Side-chain preferences of a nanobody modelled against a ribonuclease P protein

A phenylalanine on a helix of the ribonuclease P protein component from Candidatus Falkowbacteria lay at the heart of the target site, touched by two loops of the starting nanobody. All structures and binding outcomes here are model predictions, and experiments might show otherwise.

Target sequence: MFAKQRSLVKQKDFEKIFKQGRAYYTKLLGVKILTNQSNFNRFGIIVGAKVSKKATERNRLKRQLRQAVWELDKKLKPGFDLAVMALPGFLNQTYANVKSELEKIFKGLKIFK

Starting nanobody: QVQLVESGGGLVQAGDSLTLSCAASGRTSDVFAYGWFRQHPGKEREFVASIMVEIDLTYYADSVKGRFTISRDDVKNMVYLQMNSLKPEDTAVYYCAAGKYPFSLGNAESYDYWGQGTQVTVSS

This is the structural model for those sequences.
């Protein structure tokens, strides 16, 4: 279940992350984070046309990413806004690979509890 | 490799408008962000504006916000900087830049490719 308060929707929230946050990239995903003033994490999921020209594919990949992020959130330090962007290499990855890649990124960002 | 060529610079009077263009060529599919920077004589390059390709997110330096607009034409691989209400302090060499990673906003070190620059001179 995706709680509305747990998602980034406003443009200015993304702007703050992009201006001030710190990032970690792989060939498949980029994640940028910024501390927030709450006791929970918020996530913004971005899958653009560089990944797939097909809207149905982008929506499927967004759903896959969102689920993987939510499963991992339980293990993360609270209080971050996170922008998660799929890169062109992301297409055709299994759910297990997506989750493993996110774990690598979150370890690199040092935000596991 | 991405190549960037700026054009549209020149001499104008304070209050005038000017449009800079940046033609991008090469592996532009690798670019996630374009930016405009400027360099005053004897100073380091400073950020002016940026646009993120995937979501068209724009960001502006405070000194130009409300006066300058960055935009892009994906079909032509062009990036534009519309400069309105120009002031003498806008006088600088303007550089187009491109970044191959997402979130390349505001920080010159995040941009991987740079143009040669185009001079803008605003007389009082």
């Amino acid at each position: 279940m995706f709680a509305k308060q747990r998602s980034l929707v406003k443009q200015k929230d993304f702007e703050k992350i992009f201006k001030q946050g710190r990032a970690y990239y792989t060939k498949l995903l980029g994640v940028k984070i910024l501390t927030n003033q709450s006791n929970f994490n918020r996530f913004g999921i971005i899958v653009g046309a560089k990944v797939s020209k097909k809207a149905t594919e982008r929506n499927r990949l967004k759903r896959q990413l969102r689920q993987a992020v939510w499963e991992l959130d339980k293990k993360l330090k609270p209080g971050f806004d996170l922008a998660v962007m799929a890169l062109p290499g992301f297409l055709n990855q299994t759910y297990a690979n997506v989750k493993s890649e996110l774990e690598k990124i979150f370890k690199g960002l040092k935000i596991f509890k | 490799q991405v190549q960037l060529v700026e054009s549209g610079g020149g001499l104008v009077q304070a209050g005038d408008s000017l449009t800079l263009s940046c033609a991008a060529s090469g592996r532009t599919s690798d670019v996630f962000a374009y930016g405009w920077f400027r360099q005053h004589p004897g100073k380091e390059r400073e950020f002016v504006a940026s646009i993120m390709v995937e979501i068209d997110l724009t960001y502006y330096a405070d000194s130009v916000k409300g006066r300058f607009t960055i935009s892009r034409d994906d079909v032509k691989n062009m990036v534009y900087l519309q400069m309105n209400s120009l002031k003498p302090e806008d006088t600088a060499v303007y550089y187009c830049a491109a970044g191959k990673y997402p979130f390349s906003l505001g920080n010159a070190e995040s941009y991987d490719y740079w143009g040669q620059g185009t001079q803008v001179t605003v007389s009082s």

Residues are numbered sequentially along each chain, without an antibody scheme. The nanobody's CDR2 and CDR3 met at that phenylalanine, Phe18, while CDR1 hydrogen-bonded to the target's Lys50. Each candidate was made from, and compared with, the best design so far, called the current lead.

The first candidate combined F32Y in CDR1, where phenylalanine touched target Lys50, Met85, Leu87 and Pro88, with L57F in CDR2, where leucine touched target Gln11 and Phe18. It came out ahead in the prediction and became the current lead. Tyr32 kept all but Pro88, while Phe57 added Phe14 and Glu15. The broader ring plausibly covered the helix better, although neither substitution was tested alone.

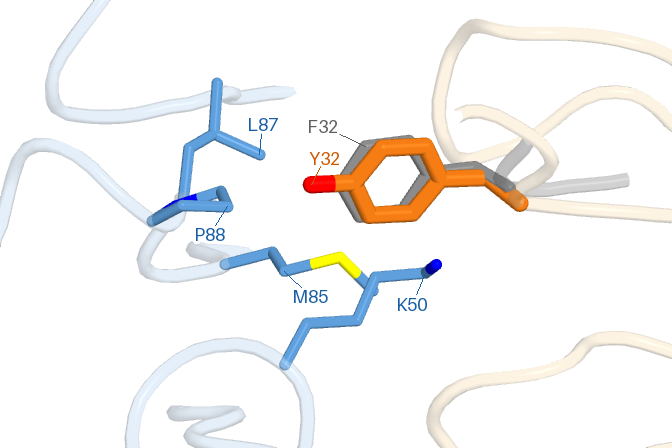
F32Y beside target Lys50, Met85, Leu87 and Pro88, with the old side chain gray, the new one orange and target residues blue. Throughout, dashed lines are the polar contacts of just the one model drawn; the discussion ignores those that don't recur across predictions.

F57L, removing that ring from the target helix, was then paired with G106H at a CDR3 glycine without steady contacts. This was a far poorer predicted binder and was dropped. The model could not place it reliably, leaving the cause uncertain.

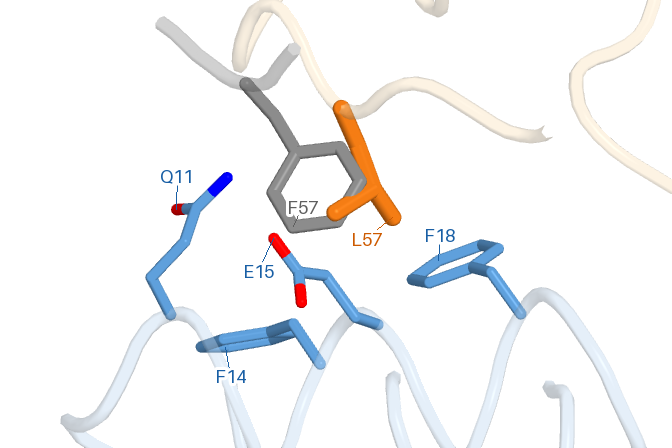
F57L with target Gln11, Phe14, Glu15 and Phe18.

F103W and L105E altered CDR3. Phe103 lay among target Phe18, Tyr25, Gly30, Val31, Lys32, Ala83 and Met85, and Leu105 touched Phe18. The candidate came out behind in the prediction and was discarded. No dependable pose emerged, but tryptophan may have been too bulky, or glutamate ill suited to an aromatic neighbour.

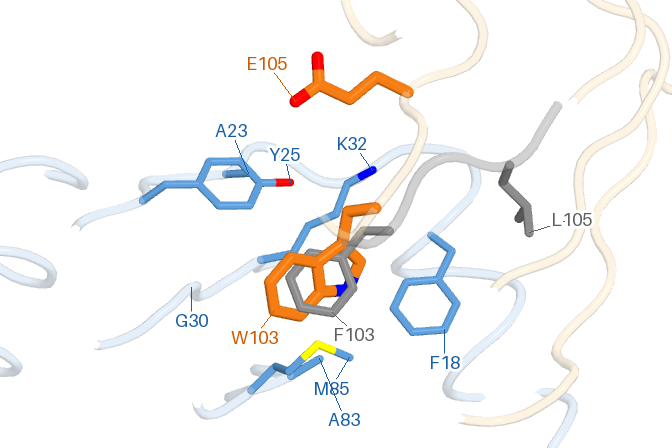
F103W and L105E with target residues including Phe18, Tyr25 and Met85.

Y101V replaced a CDR3 tyrosine resting against the target's Tyr25. Predicted binding was essentially unchanged, and the current lead stood. Valine still touched Tyr25, suggesting that a ring was unnecessary here.

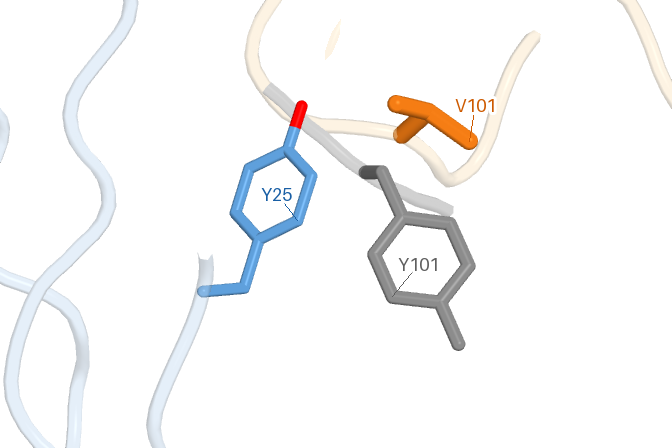
Y101V beside target Tyr25.

The same tyrosine was changed by Y101N, together with L105I at the leucine touching target Phe18. A better predicted binder resulted, and both substitutions were kept. Asn101 hydrogen-bonded to Tyr25, while Ile105 held Phe18 and also reached Lys19. Either the polar bond or the wider nonpolar contact could have helped.

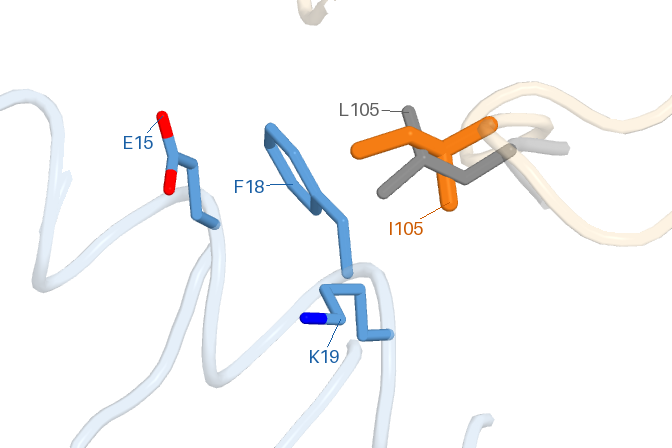
L105I with target Glu15, Phe18 and Lys19.

Y32K, at the tyrosine against target Lys50, Met85 and Leu87, was combined with F57L, at the ring on the target helix. The pair came out far behind in the prediction and was rejected. No trustworthy placement was found. Two aromatic contacts had been given up, and the new lysine may also have been repelled by Lys50.

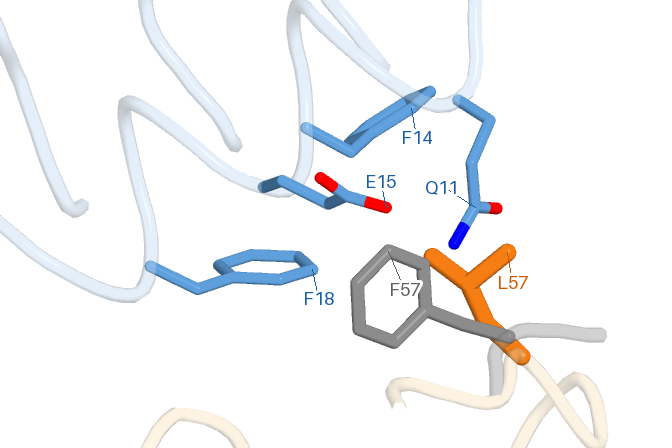
F57L, with the variant laid onto the earlier design's pose, beside target Gln11, Phe14, Glu15 and Phe18.

I55Q changed a CDR2 isoleucine touching target Ile46, and P102Y a CDR3 proline touching target Tyr25, Met85 and Leu87. This poorer predicted binder was set aside. Gln55 still met Ile46, but Tyr102 lost Met85. Elsewhere, the binder's Ile105 gained Glu15, while Tyr32 lost Leu87 and Phe57 lost Glu15 and Phe18. Replacing a compact, rigid proline may have shifted the fit, or glutamine may have suited nonpolar Ile46 less well.

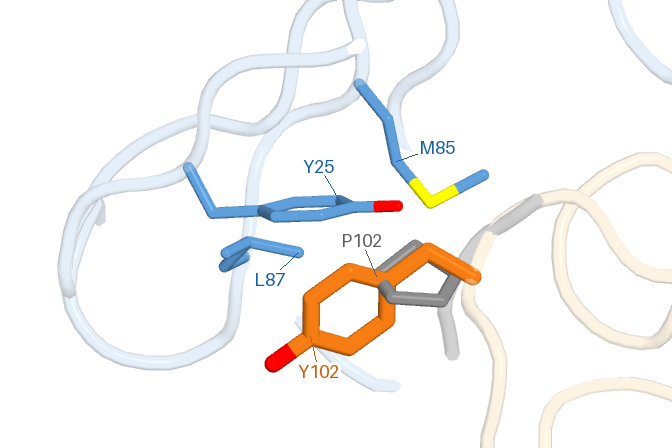
P102Y with target Tyr25, Met85 and Leu87.

In the next candidate, T58R replaced a CDR2 threonine whose backbone bonded to target Gln11, and G106D replaced the glycine that lacked steady contacts. It came out ahead in the prediction and became the current lead. Arg58 retained the backbone bond, and Asp106 formed a salt bridge with target Lys19. That charge pair was a plausible contributor, though its effect was not isolated.

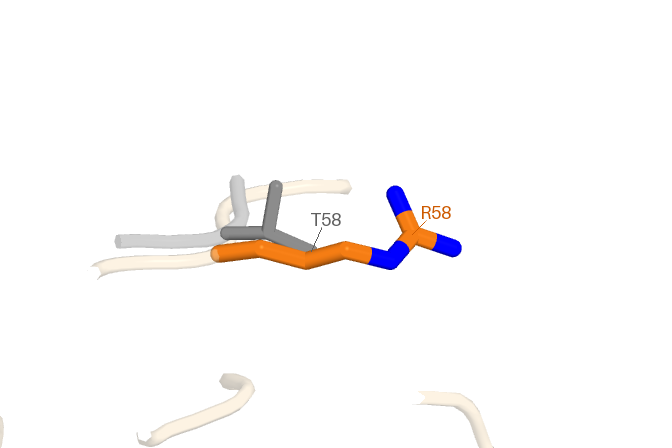
T58R, with no target residue close enough to be drawn.

D56P, at a CDR2 aspartate with no steady partner, accompanied F103L, at the ring between target Phe18 and the strands. The result was a much poorer predicted binder and was not kept. Its pose was unreliable. Leucine may have underfilled the ring's space, or proline may have distorted CDR2.

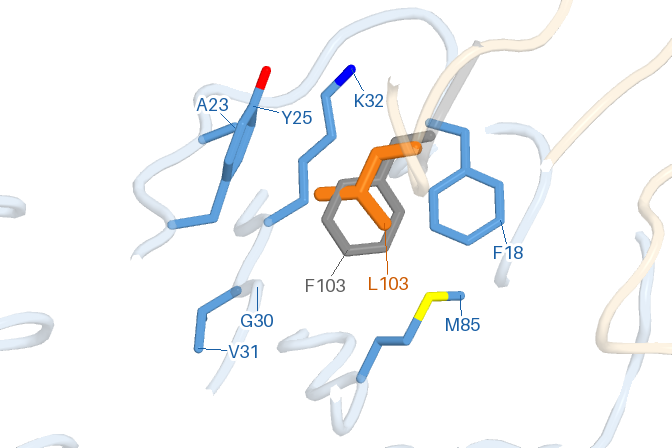
F103L with target residues including Phe18, Tyr25, Lys32 and Met85.

I55N and F57Y added polarity to CDR2, where Ile55 now touched target Phe14 and Ile46, and Phe57 touched Gln11, Phe14, Glu15 and Phe18. The prediction put this candidate far behind, so it was dropped. Asn55 only grazed Ile46, and Tyr57 kept just Gln11 and Phe14. Despite some new contacts elsewhere, the binder's Tyr59 lost its hydrogen bond to Lys19. The largely nonpolar patch probably accommodated the polar groups badly.

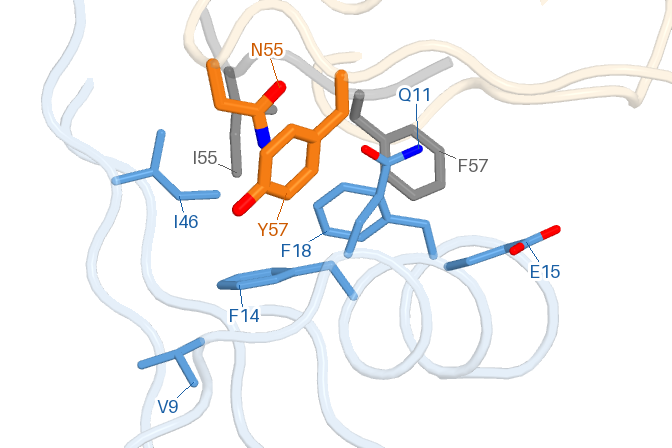
F57Y and I55N with target residues including Gln11, Phe14, Phe18 and Ile46.

N107K changed a CDR3 asparagine that had no steady target contact. The candidate was level in the prediction and was not adopted. Lysine found no partner either, consistent with a position outside the interface.

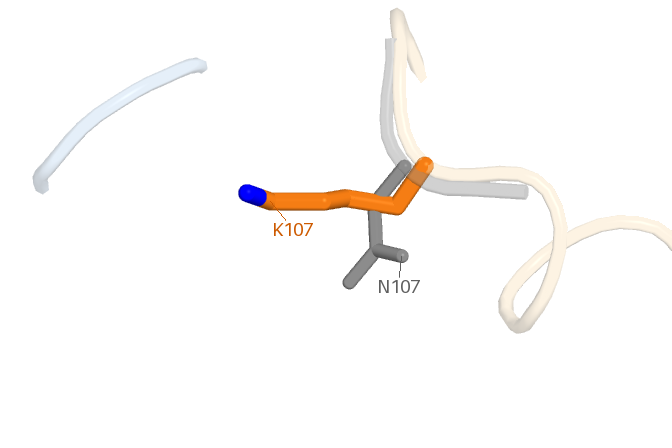
N107K, with no target residue near enough to be shown.

I55L, at the isoleucine against target Phe14 and Ile46, was joined by D106N, at the aspartate paired with target Lys19. Predicted binding stayed about the same, as did the current lead. Leu55 touched Phe18 and Ile46, and Asn106 met Lys19 without a salt bridge. The binder's Phe57 lost Glu15 and Phe18, while Tyr59 traded its bond to Lys19 for one to the Gln11 backbone. The salt bridge thus seemed dispensable, at least amid these rearrangements.

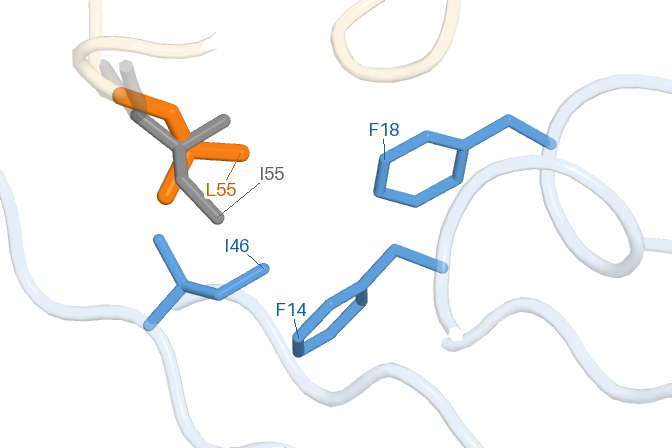
I55L with target Phe14, Phe18 and Ile46.

V31Q altered the binder's CDR1 valine, whose backbone bonded to target Lys50, while F103L again replaced the ring between Phe18 and the strands. This candidate came out far behind in the prediction and was discarded. It could not be placed with confidence. The recurrence cast suspicion on Leu103, without clearing its partner substitutions.

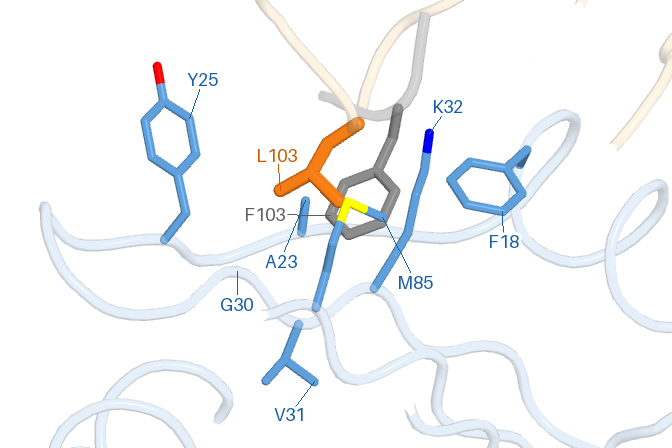
F103L among target Phe18, Ala23, Tyr25, Gly30, Val31, Lys32 and Met85.

V31L changed the same valine, and Y59W replaced a CDR2 tyrosine that touched target Glu15 and hydrogen-bonded to Lys19. The pair made a poorer predicted binder and was not retained. Leu31 kept the backbone bond, but Trp59 lost Lys19 and lay against Gln11, Glu15 and Phe18. The binder's Phe57 lost the latter two, and Glu54 lost Met85. The larger ring may have displaced Phe57.

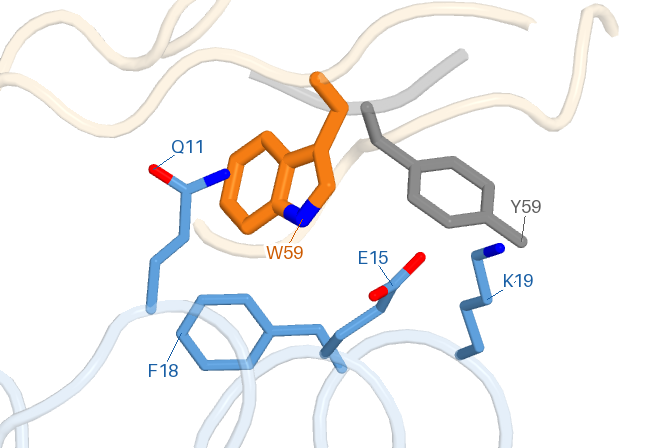
Y59W with target Gln11, Glu15, Phe18 and Lys19.

D30S, at a CDR1 aspartate just brushing target Lys50, was combined with F57L on the helix-facing side of CDR2. The candidate fell behind in the prediction and was dropped. Ser30 remained marginal, and Leu57 reached only Gln11 and Phe14. Reduced helix coverage was a likely cause, though lost attraction to Lys50 could have contributed.

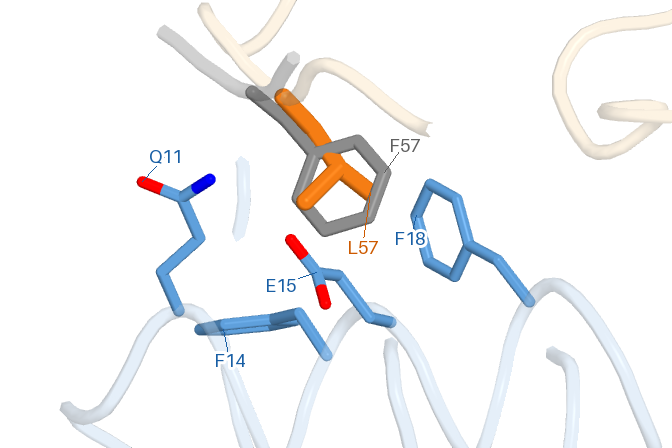
F57L against target Gln11, Phe14, Glu15 and Phe18.

The same F57L substitution was paired with K100E, at a CDR3 lysine lacking steady contacts. This was a far poorer predicted binder, and the current lead remained. Leu57 lost target Gln11, and Glu100 found no partner. The binder's Asn101 and Phe103 both lost Tyr25, although Phe103 gained Ala23, and Glu54 lost Met85. The charge reversal may have disturbed CDR3, compounding the loss of the ring.

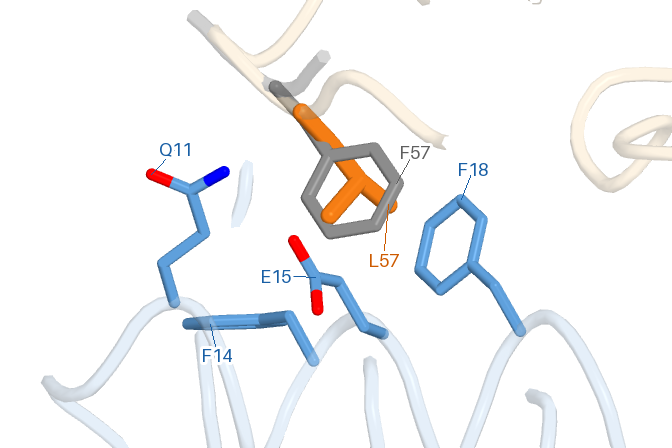
F57L alongside target Gln11, Phe14, Glu15 and Phe18.

G99S replaced a CDR3 glycine with no steady target contact. It came out ahead in the prediction and became the current lead. Serine made no steady contact either, so the contacts did not explain the gain. It may have restrained the loop.

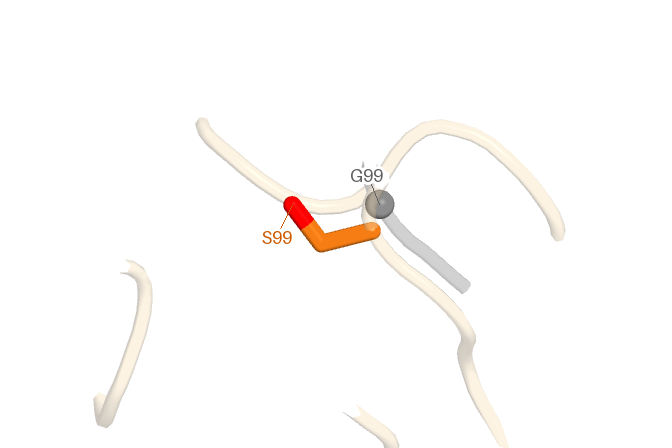
G99S, with no target residue close enough to appear.

V31M changed only the binder valine bonded through its backbone to target Lys50. It was a poorer predicted binder and was rejected. The bond persisted, leaving the decline unexplained, though compact valine may support CDR1 better than longer side chains.

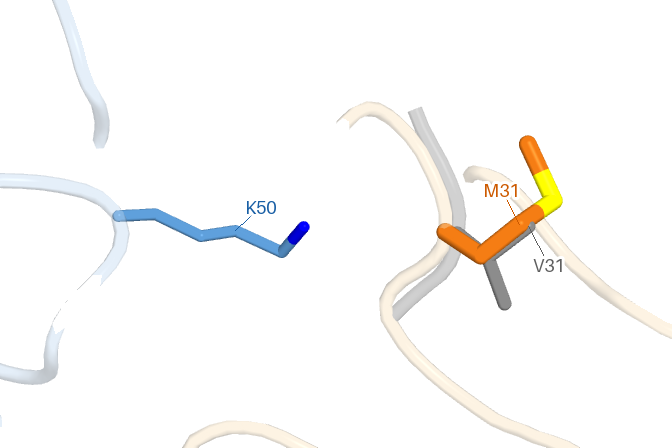
V31M beside target Lys50.

The best design overall carried F32Y, L57F, T58R, G99S, Y101N, L105I and G106D. It was a far better predicted binder than the starting nanobody, with a confidently modelled interface.

Final nanobody: QVQLVESGGGLVQAGDSLTLSCAASGRTSDVYAYGWFRQHPGKEREFVASIMVEIDFRYYADSVKGRFTISRDDVKNMVYLQMNSLKPEDTAVYYCAASKNPFSIDNAESYDYWGQGTQVTVSS

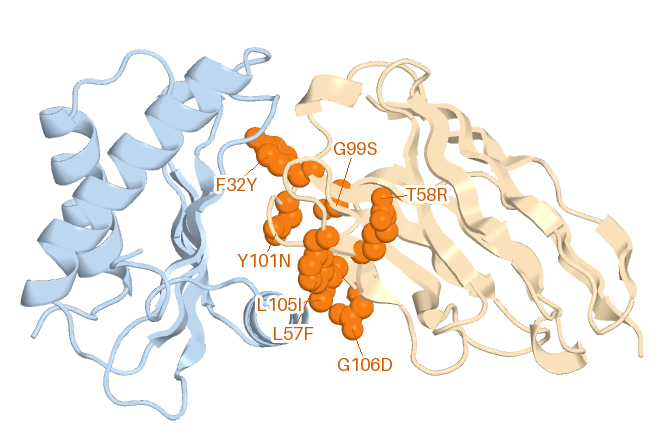
The whole final complex, with the target pale blue, the binder pale orange and side chains that differ from the start as orange spheres.

For this target, the predictions favored nonpolar coverage around Phe18, with phenylalanine at binder position 57 along the helix and at 103 against the strands. Every candidate that gave up either residue came out behind, though always with a second substitution. They also favored isoleucine or leucine at 55 against target Ile46, isoleucine at 105 against Phe18, proline at 102 against Tyr25 and Met85, and an aromatic residue at 32 against Met85 and Leu87.

Around this core, the favored design met target Tyr25 with Asn101 and target Lys19 with Tyr59 and Asp106, although asparagine at 106 appeared tolerable. It held the target's Ala49 and Lys50 loop through Glu54 and the CDR1 backbone, with serine at 99 helping indirectly. The predictions argued against longer side chains at binder position 31 and, less certainly because substitutions were paired, against polar residues at 55, tryptophan at 59, lysine at 32 and glutamate at 100 or 105.